The target is an HPt (histidine-containing phosphotransfer) domain from Pseudomonadota, a helical protein of the kind that relays phosphate through a histidine in bacterial signalling. Its binding site sets a mixed chemical problem. Greasy side chains lie along the helices beside histidine, arginine, glutamate and glutamine, and small glycines and alanines leave parts of the surface shallow. A binder therefore has to cover hydrophobic surface while giving the polar groups suitable partners. The binder here is a nanobody, a single antibody domain that makes contact mainly through its CDR loops.

Nothing below is measured: the structures are predicted, and a computed judgement of the interface, not an assay, decides whether each mutant counts as better or worse. Whether any of these designs really binds is unknown.

Target sequence: MKGAVDLDHLCRYTGGDEALNAEVLKLFDDQVTDMVGRLNAVLDARDAKSWRQITHTLKGAARGIGAFKFADMAAAAEPIDLISDRMSAAAAIENLTTTSAEVRSFIRDYLARAS
Starting nanobody: QVQLVESGGGLVQAGDSLRLSCAASGRTSSLKGMAWFRQAPGKEREFVAAIILAIGLGYYADSVRGRFTISKDNAKNTVNLRMNSLKSEDTAIYYCAADDNSVFGPHYEEEDFDYWGQGTQVTVSS

Predicted complex (target, then binder):
């Protein structure tokens, strides 16, 4: 569905090269699962440095490929205090998981058509 | 920490080419992206070009697309910006920037980059 990834944005930096689009989307797909998957352990350890690094990276990368809804969720998660607001951090992980699934579904559909 | 040093700036005429280099030193193995920004007199600093280091993919601001090429030299921890068909509006201080946070996508904003060089002047006379 439109909105998970803004292809016009992605094509602006790849020049519309479908092979480059696919390469960037595959890289995002592979990395996003790993990074979101780490957040529960990072929260349990109250590792604020890793939390901020992961969420900041997710935000920037998502903006880069045009996954703006996911980027907004990462931006909202970045400043959460893991010590004083564990419930908000847990909710943010759920939101990131849900929106990442939307982005990954878009990517799989895109890659299936490009083959 | 990472230190970035730009080189290759200078005075050229419109239509000329110029190559800027950015050498990274320190804990460079963690770097994920490198970029060039520029600041013209009286203007805000703006994105020019960047490269995703893991796959070597360069991307560009619309104003330089087709004229500038960013590339990396893994053997030297160096990123280059080849600037062709230079125009007077390309006159600016060019800054190298790097981040160690992202491997998967382009970053356009100053806040996405953790390390910055001192800048190198490029002046294009008409």
């Amino acid at each position: 569905m439109k909105g998970a990834v803004d292809l016009d944005h992605l094509c602006r930096y790849t020049g519309g090269d479908e092979a480059l689009n696919a390469e960037v989307l595959k890289l995002f797909d592979d990395q996003v699962t790993d990074m979101v998957g780490r957040l529960n352990a990072v929260l349990d350890a109250r590792d604020a440095k890793s939390w901020r690094q992961i969420t900041h990276t997710l935000k920037g990368a998502a903006r880069g490929i045009g996954a703006f809804k996911f980027a907004d969720m990462a931006a909202a998660a970045e400043p959460i205090d893991l010590i004083s607001d564990r419930m908000s951090a847990a909710a943010a992980i759920e939101n990131l998981t849900t929106t990442s699934a939307e982005v990954r579904s878009f990517i799989r559909d895109y890659l299936a058509r490009a083959s | 920490q990472v230190q970035l040093v730009e080189s290759g700036g200078g005075l050229v005429q419109a239509g000329d080419s110029l190559r800027l280099s950015c050498a990274a030193s320190g804990r460079t193995s963690s770097l994920k992206g490198m970029a060039w920004f520029r600041q013209a007199p009286g203007k805000e600093r703006e994105f020019v070009a960047a490269i995703i280091l893991a796959i070597g993919l360069g991307y560009y601001a619309d104003s330089v697309r087709g004229r500038f090429t960013i590339s990396k030299d893994n053997a030297k921890n160096t990123v280059n910006l080849r600037m062709n068909s230079l125009k007077s509006e390309d006159t600016a201080i060019y800054y190298c920037a790097a981040d160690d946070n992202s491997v998967f996508g382009p970053h356009y904003e100053e806040e996405d980059f953790d390390y910055w060089g001192q800048g190198t002047q490029v002046t294009v006379s008409s």

Numbering is sequential along each chain, not an antibody scheme. The site includes the target's Leu20, Val24, Leu27, Phe28 and Ile65 on the greasy side, and His9, Tyr13, Glu23, Gln31, His56, Arg63 and Glu78 among the more polar residues. The model cannot place the starting nanobody on the target with confidence, so the first baseline has no reliable contacts.

The first mutant carries glycine 58 to threonine, in CDR2. According to the structural model, this swap leaves binding to the target unaffected, and the baseline stays. Neither version is placed confidently, so no contact can explain the result.

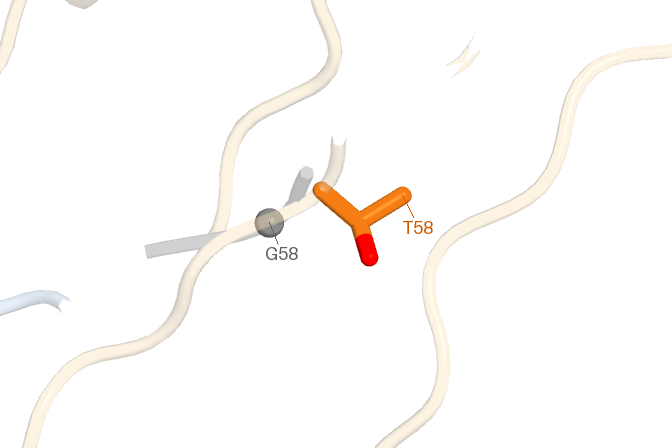
Glycine 58 to threonine, with the old side chain in gray and the new one in orange; no residue of the target, which is coloured blue, is close enough to be drawn. Only one of the repeated predictions is pictured each time, with dashes for its possible hydrogen bonds; the text counts only contacts that most of the models share.

The next mutant combines isoleucine 55 to threonine, leucine 57 to isoleucine and glycine 58 to isoleucine in CDR2 with serine 102 to alanine in CDR3. Next to the baseline, it is predicted to bind the target equally well, and it is not carried forward. With no dependable pose on either side, the separate effects stay hidden.

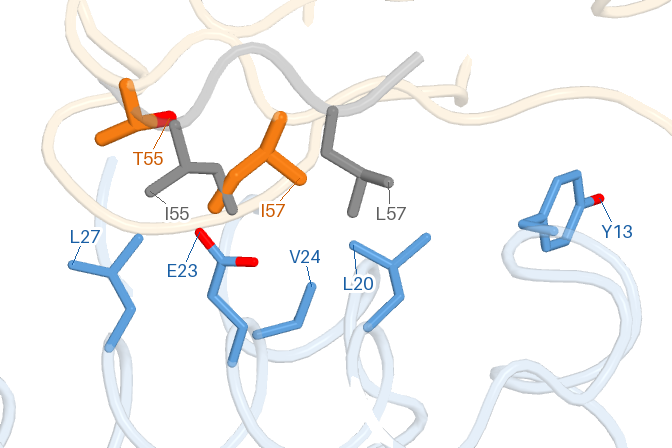
Leucine 57 to isoleucine and isoleucine 55 to threonine, with target residues Tyr13, Leu20, Glu23, Val24 and Leu27.

Another four-swap mutant has tyrosine 59 to glycine in CDR2, and serine 102 to arginine, valine 103 to aspartate and glycine 105 to threonine in CDR3. With these in place, the binder is predicted to hold the target more loosely, so the baseline stays. Neither pose is confident. One possible reason is that the mutant trades an aromatic and a greasy side chain for glycine and a charge, but no single swap can be blamed.

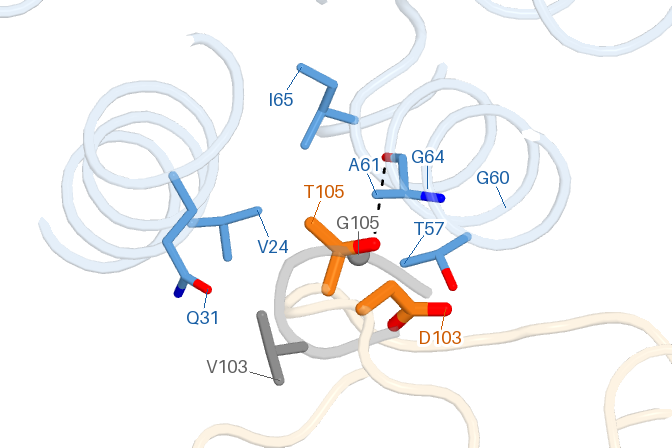
Glycine 105 to threonine and valine 103 to aspartate, with target residues Val24, Gln31, Thr57, Gly60, Ala61, Gly64 and Ile65.

Next come alanine 54 to lysine in CDR2 and glycine 105 to serine in CDR3. The double mutant vs. the baseline: stronger, by prediction, and both swaps enter the new baseline. Lys54 now lies against the target's Leu27, while Ser105 has no steady contact. The long carbon chain of lysine can cover a leucine in a way alanine cannot, which may help, though the two swaps are not separated.

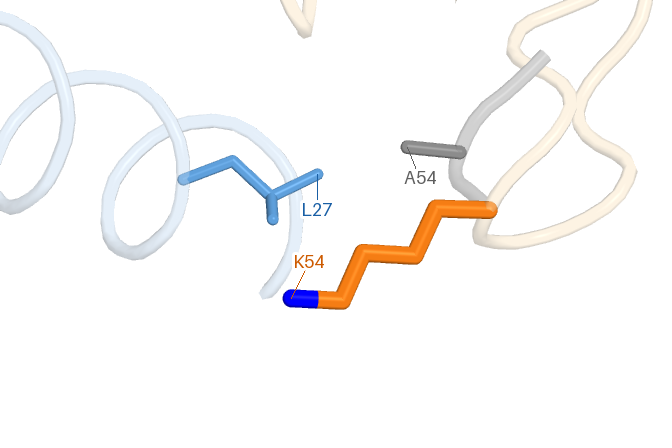
Alanine 54 to lysine, with target residue Leu27.

A single swap follows in CDR3, glutamate 111 to valine. According to the structural model, it leaves binding to the target unaffected, and the baseline keeps its glutamate. That is surprising from the contacts: Glu111 pairs with the target's Lys59 and meets His56 through a backbone hydrogen bond and packing, whereas Val111 has no steady partner. The contacts do not explain why this loss costs nothing.

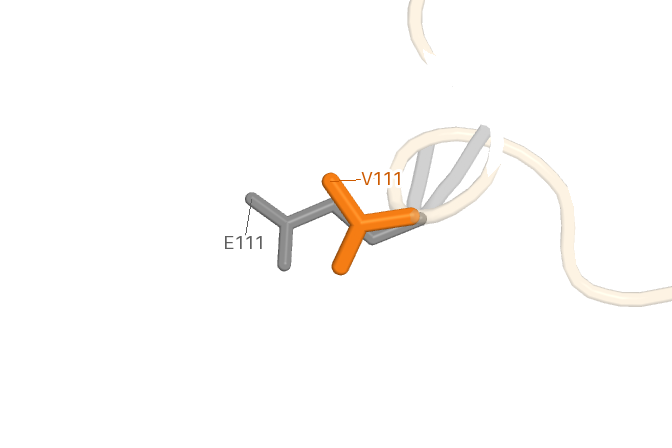
Glutamate 111 to valine, the old binder laid onto the new pose; no target residue is close enough to be drawn.

Also in CDR3, aspartate 100 changes to proline. Next to the baseline, this mutant is predicted to bind the target better, and Pro100 is carried forward. Neither residue touches the target steadily, and Lys54 even loses its packing on Leu27. The contacts therefore do not account for the gain; proline's stiffer backbone may steady the loop, but that is only an inference.

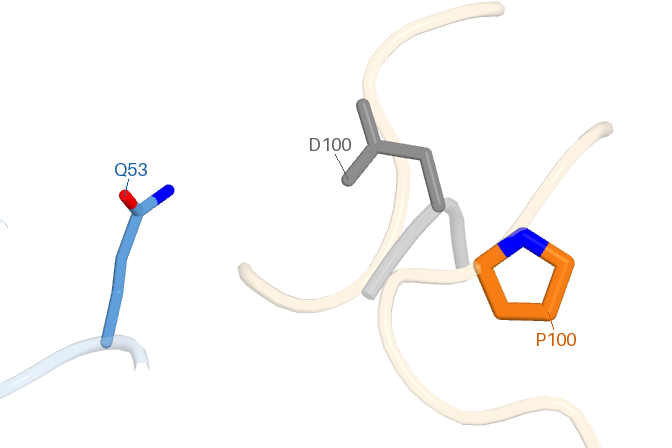
Aspartate 100 to proline, with target residue Gln53.

The next mutant joins glycine 58 to arginine in CDR2 with serine 102 to arginine, glutamate 111 to isoleucine and aspartate 112 to alanine in CDR3. With all four, the binder is predicted to hold the target far more loosely, and the baseline stays. In that baseline, Ser102 hydrogen-bonds to Gln31, Glu111 forms a salt bridge with Arg52 and a hydrogen bond to His56, and Asp112 also hydrogen-bonds to His56. The mutant has no dependable pose. Removing two acids beside basic or polar target groups plausibly contributes, but the swaps came together.

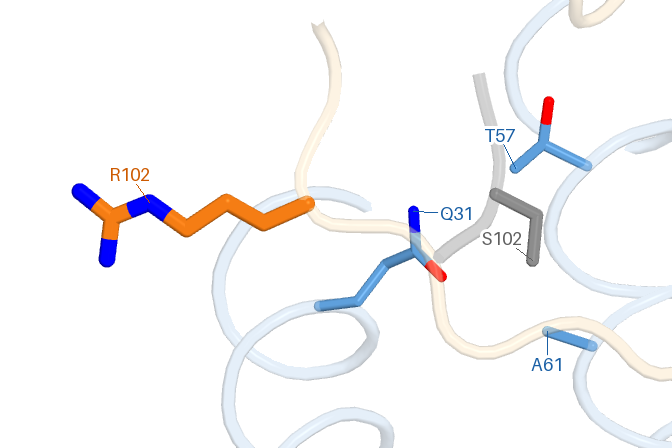
Serine 102 to arginine, the variant laid onto the earlier design's pose, with target residues Gln31, Thr57 and Ala61.

Four more swaps are tried together: leucine 57 to phenylalanine and tyrosine 59 to leucine in CDR2, and valine 103 to glutamine and phenylalanine 104 to glutamine in CDR3. This mutant vs. the baseline: far weaker, as modelled, and it is dropped. Before the change, Leu57 packs on Thr14, Val103 on Leu27, and Phe104 on Tyr13, Val24, Gly64 and Ile65, while Tyr59 only grazes Tyr13. No confident placement survives. Polar glutamines probably suit this greasy patch poorly, though the share of each swap is unknown.

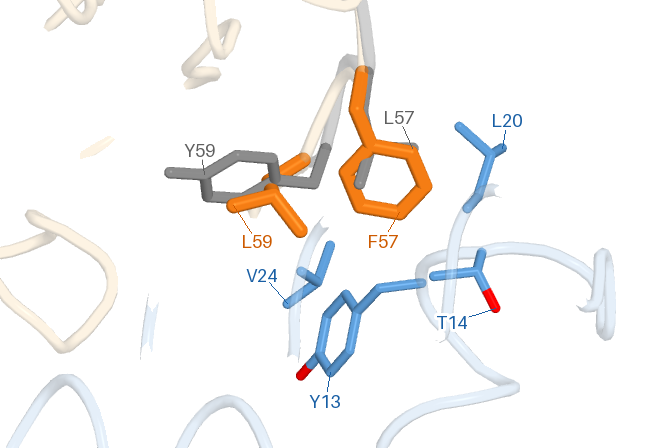
Leucine 57 to phenylalanine and tyrosine 59 to leucine, the variant laid onto the earlier design's pose, with target residues Tyr13, Leu20 and Val24 and Thr14.

A CDR3 pair follows, serine 102 to proline with histidine 107 to tyrosine. According to the structural model, the pair decreases binding to the target, and the baseline stays. The hydrogen bond from Ser102 to Gln31 gives way to one from the backbone of Pro102, and the neighbouring Asn101 loses its own backbone bond to Gln31. Yet Tyr107 now packs on Arg63, where His107 had only brushed Tyr13, and Val103 gains packing on Thr57 and Ala61. This mixed picture does not clearly explain the drop.

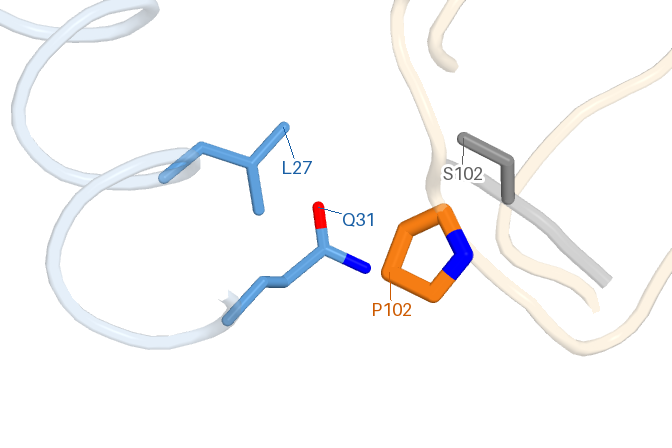
Serine 102 to proline, the old binder laid onto the new pose, with target residues Leu27 and Gln31.

Another mutant has lysine 54 to asparagine and tyrosine 59 to proline in CDR2, with serine 102 to glycine and valine 103 to glutamine in CDR3. Next to the baseline, it is predicted to bind the target far worse, and it is set aside. The binder settles in a different pose: Asn54 packs on Tyr13, but the bond from residue 102 to Gln31 and the packing of residue 103 on Leu27 both vanish. Losing greasy cover over Leu27 may matter, but the shifted pose blurs any single cause.

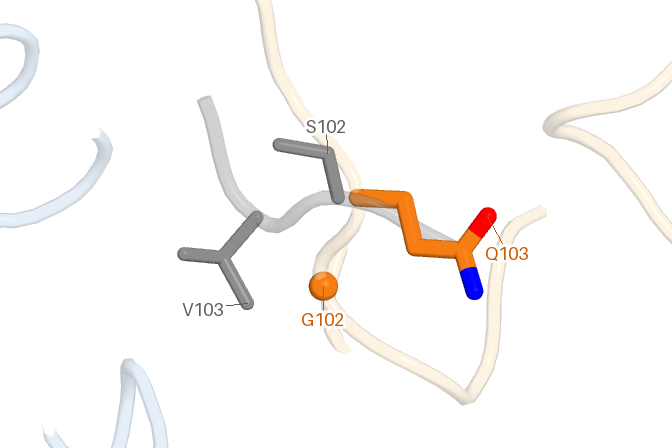
Serine 102 to glycine and valine 103 to glutamine, the old binder laid onto the new pose; no target residue is close enough to be drawn.

Aspartate 112 to tyrosine, in CDR3, is tested alone. With this swap, the binder is predicted to hold the target far more loosely, and Asp112 stays in the baseline. The aspartate hydrogen-bonds to the target's His56; with tyrosine, the confident pose is gone. A small acid suits a histidine neighbour, and a bulky, uncharged ring is probably a poor replacement.

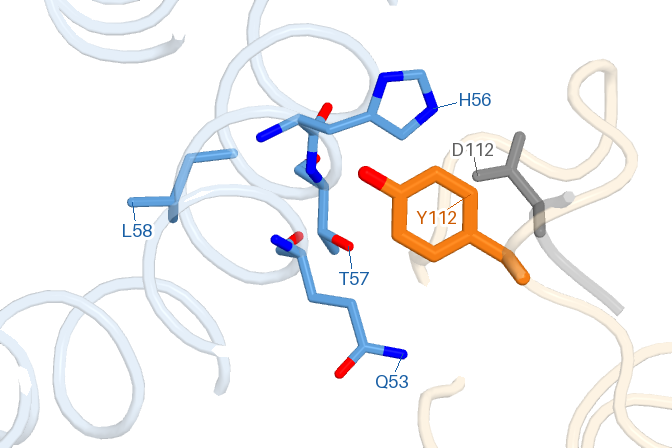
Aspartate 112 to tyrosine, the variant laid onto the earlier design's pose, with target residues Gln53, His56, Thr57 and Leu58.

The next mutant pairs glycine 33 to alanine in CDR1 with serine 105 to glycine in CDR3. It vs. the baseline: far weaker, by prediction, and neither swap is kept. Residue 33 has no steady contact either way, and the packing of Ser105 on Gly60 shrinks to a light touch with glycine. Meanwhile Lys54 gains Leu27 and Phe104 gains Ala61, so the contacts do not explain so large a fall.

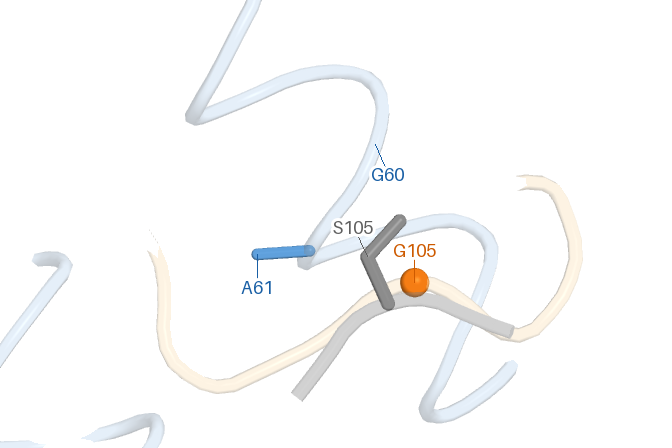
Serine 105 to glycine, with target residues Gly60 and Ala61.

Now isoleucine 55 to threonine and glycine 58 to serine in CDR2 join valine 103 to proline and serine 105 to histidine in CDR3. According to the structural model, this combination sharply decreases binding to the target, and the baseline stays. Ile55 had packed on Glu23, Val103 on Leu27 and Ser105 on Gly60; the mutant keeps no reliable pose. Histidine may be too bulky beside Gly60, but the four swaps cannot be told apart.

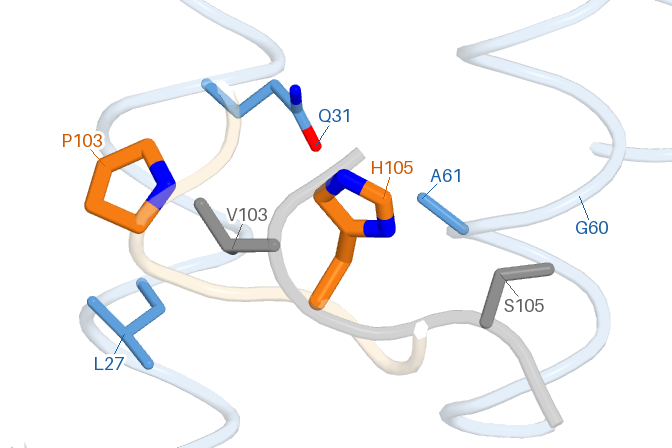
Serine 105 to histidine and valine 103 to proline, the variant laid onto the earlier design's pose, with target residues Leu27, Gln31, Gly60 and Ala61.

Four CDR3 swaps come next: serine 102 to proline, serine 105 to glycine, histidine 107 to tyrosine and aspartate 114 to alanine. Next to the baseline, this mutant is predicted to bind the target far better, and all four are carried forward. Pro102 packs on Leu27, and Tyr107 spreads over His9, Gly60, Arg63 and Gly64. Phe104 leaves Tyr13 and Gly64 for Leu27 and Phe28, Asn101 trades its backbone bond to Gln31 for packing, and residue 114 touches nothing steadily. The broader aromatic cover from Tyr107 probably helps, but the 102 and 107 swaps without the other two were predicted to be worse, so the credit belongs to the set.

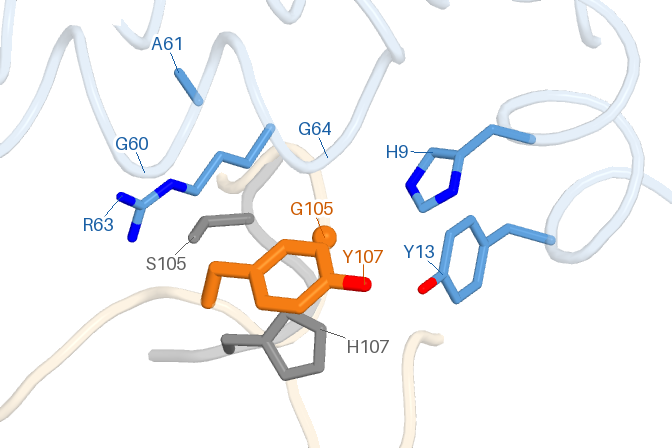
Histidine 107 to tyrosine and serine 105 to glycine, with target residues His9, Tyr13, Gly60, Ala61, Arg63 and Gly64.

In CDR2, isoleucine 55 changes to proline. With this single swap, the binder is predicted to hold the target far more loosely, and Ile55 stays. Pro55 still packs on Glu23 and adds Leu20, which Leu57 also reaches. However, Asn101 loses Gln31, and Tyr107 loses His9 and Gly60. The likely cost is this lost CDR3 contact, not anything missing at residue 55 itself.

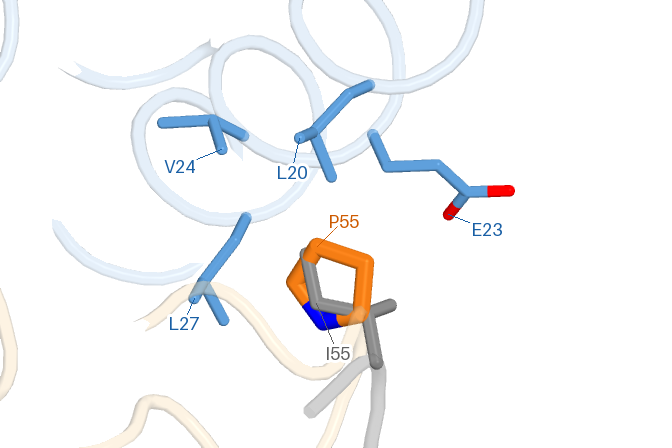
Isoleucine 55 to proline, with target residues Leu20, Glu23, Val24 and Leu27.

Leucine 57 to tyrosine is another single CDR2 swap. This mutant vs. the baseline: weaker, as computed, and Leu57 stays. The leucine packs on Thr14, whereas the tyrosine packs on Tyr13, Thr14 and Leu20 and hydrogen-bonds to the backbone of Tyr13 and Thr14. More contacts do not bring a better prediction here; the larger ring may simply fit less comfortably.

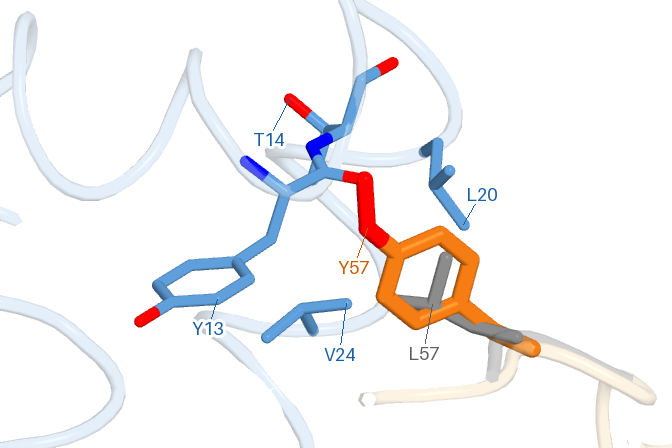
Leucine 57 to tyrosine, with target residues Tyr13, Thr14, Leu20 and Val24.

The overall best is thus the mutant that brought in Pro102, Gly105, Tyr107 and Ala114 on top of Lys54 and Pro100. It is predicted to be far better than the starting nanobody, and its pose is confident. Position 105 has returned to its original glycine.

Final nanobody: QVQLVESGGGLVQAGDSLRLSCAASGRTSSLKGMAWFRQAPGKEREFVAAIILKIGLGYYADSVRGRFTISKDNAKNTVNLRMNSLKSEDTAIYYCAADPNPVFGPYYEEEDFAYWGQGTQVTVSS

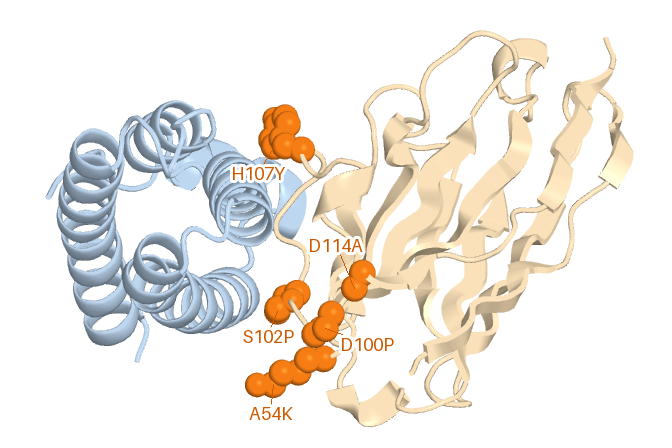
The whole final complex, with the target in pale blue, the binder in pale orange and the side chains that differ from the start as orange spheres.

Taken together, the predictions favor a binder that leads with CDR3 and supports it from CDR2. Over the greasy helices, position 104 wants a large hydrophobic ring: Phe104 covers Val24, Leu27, Phe28, Ala61 and Ile65, and glutamine there appears only in a far weaker group. Pro102 adds cover on Leu27. At 107, tyrosine suits the stretch from His9 to Arg63, but only with the right companions, since it features in both a worse and a far better mutant. Position 105 is best kept small, as threonine and histidine occur only in losing groups, though glycine itself has mixed results.

Near His56, acids are favored. Asp112 has the firmest support: tyrosine alone is far worse, and alanine is far worse in company. In the final design it hydrogen-bonds to Thr57, while Glu109 and Glu111 reach His56. Glu111 is less certain, because valine once replaced it at no predicted cost and it now sits close to the like-charged Glu78.

In CDR2, Ile55 and Leu57 are best left as medium-sized greasy residues; proline at 55 and tyrosine at 57 each lose ground alone. Tyr59 packs on Tyr13, and its replacements appear only in losing groups. Pro100 helps without touching the target, for reasons the contacts do not show. The main things to avoid are polar side chains in the greasy patch, loss of the acid at 112, and the assumption that more contacts always mean a better predicted binder.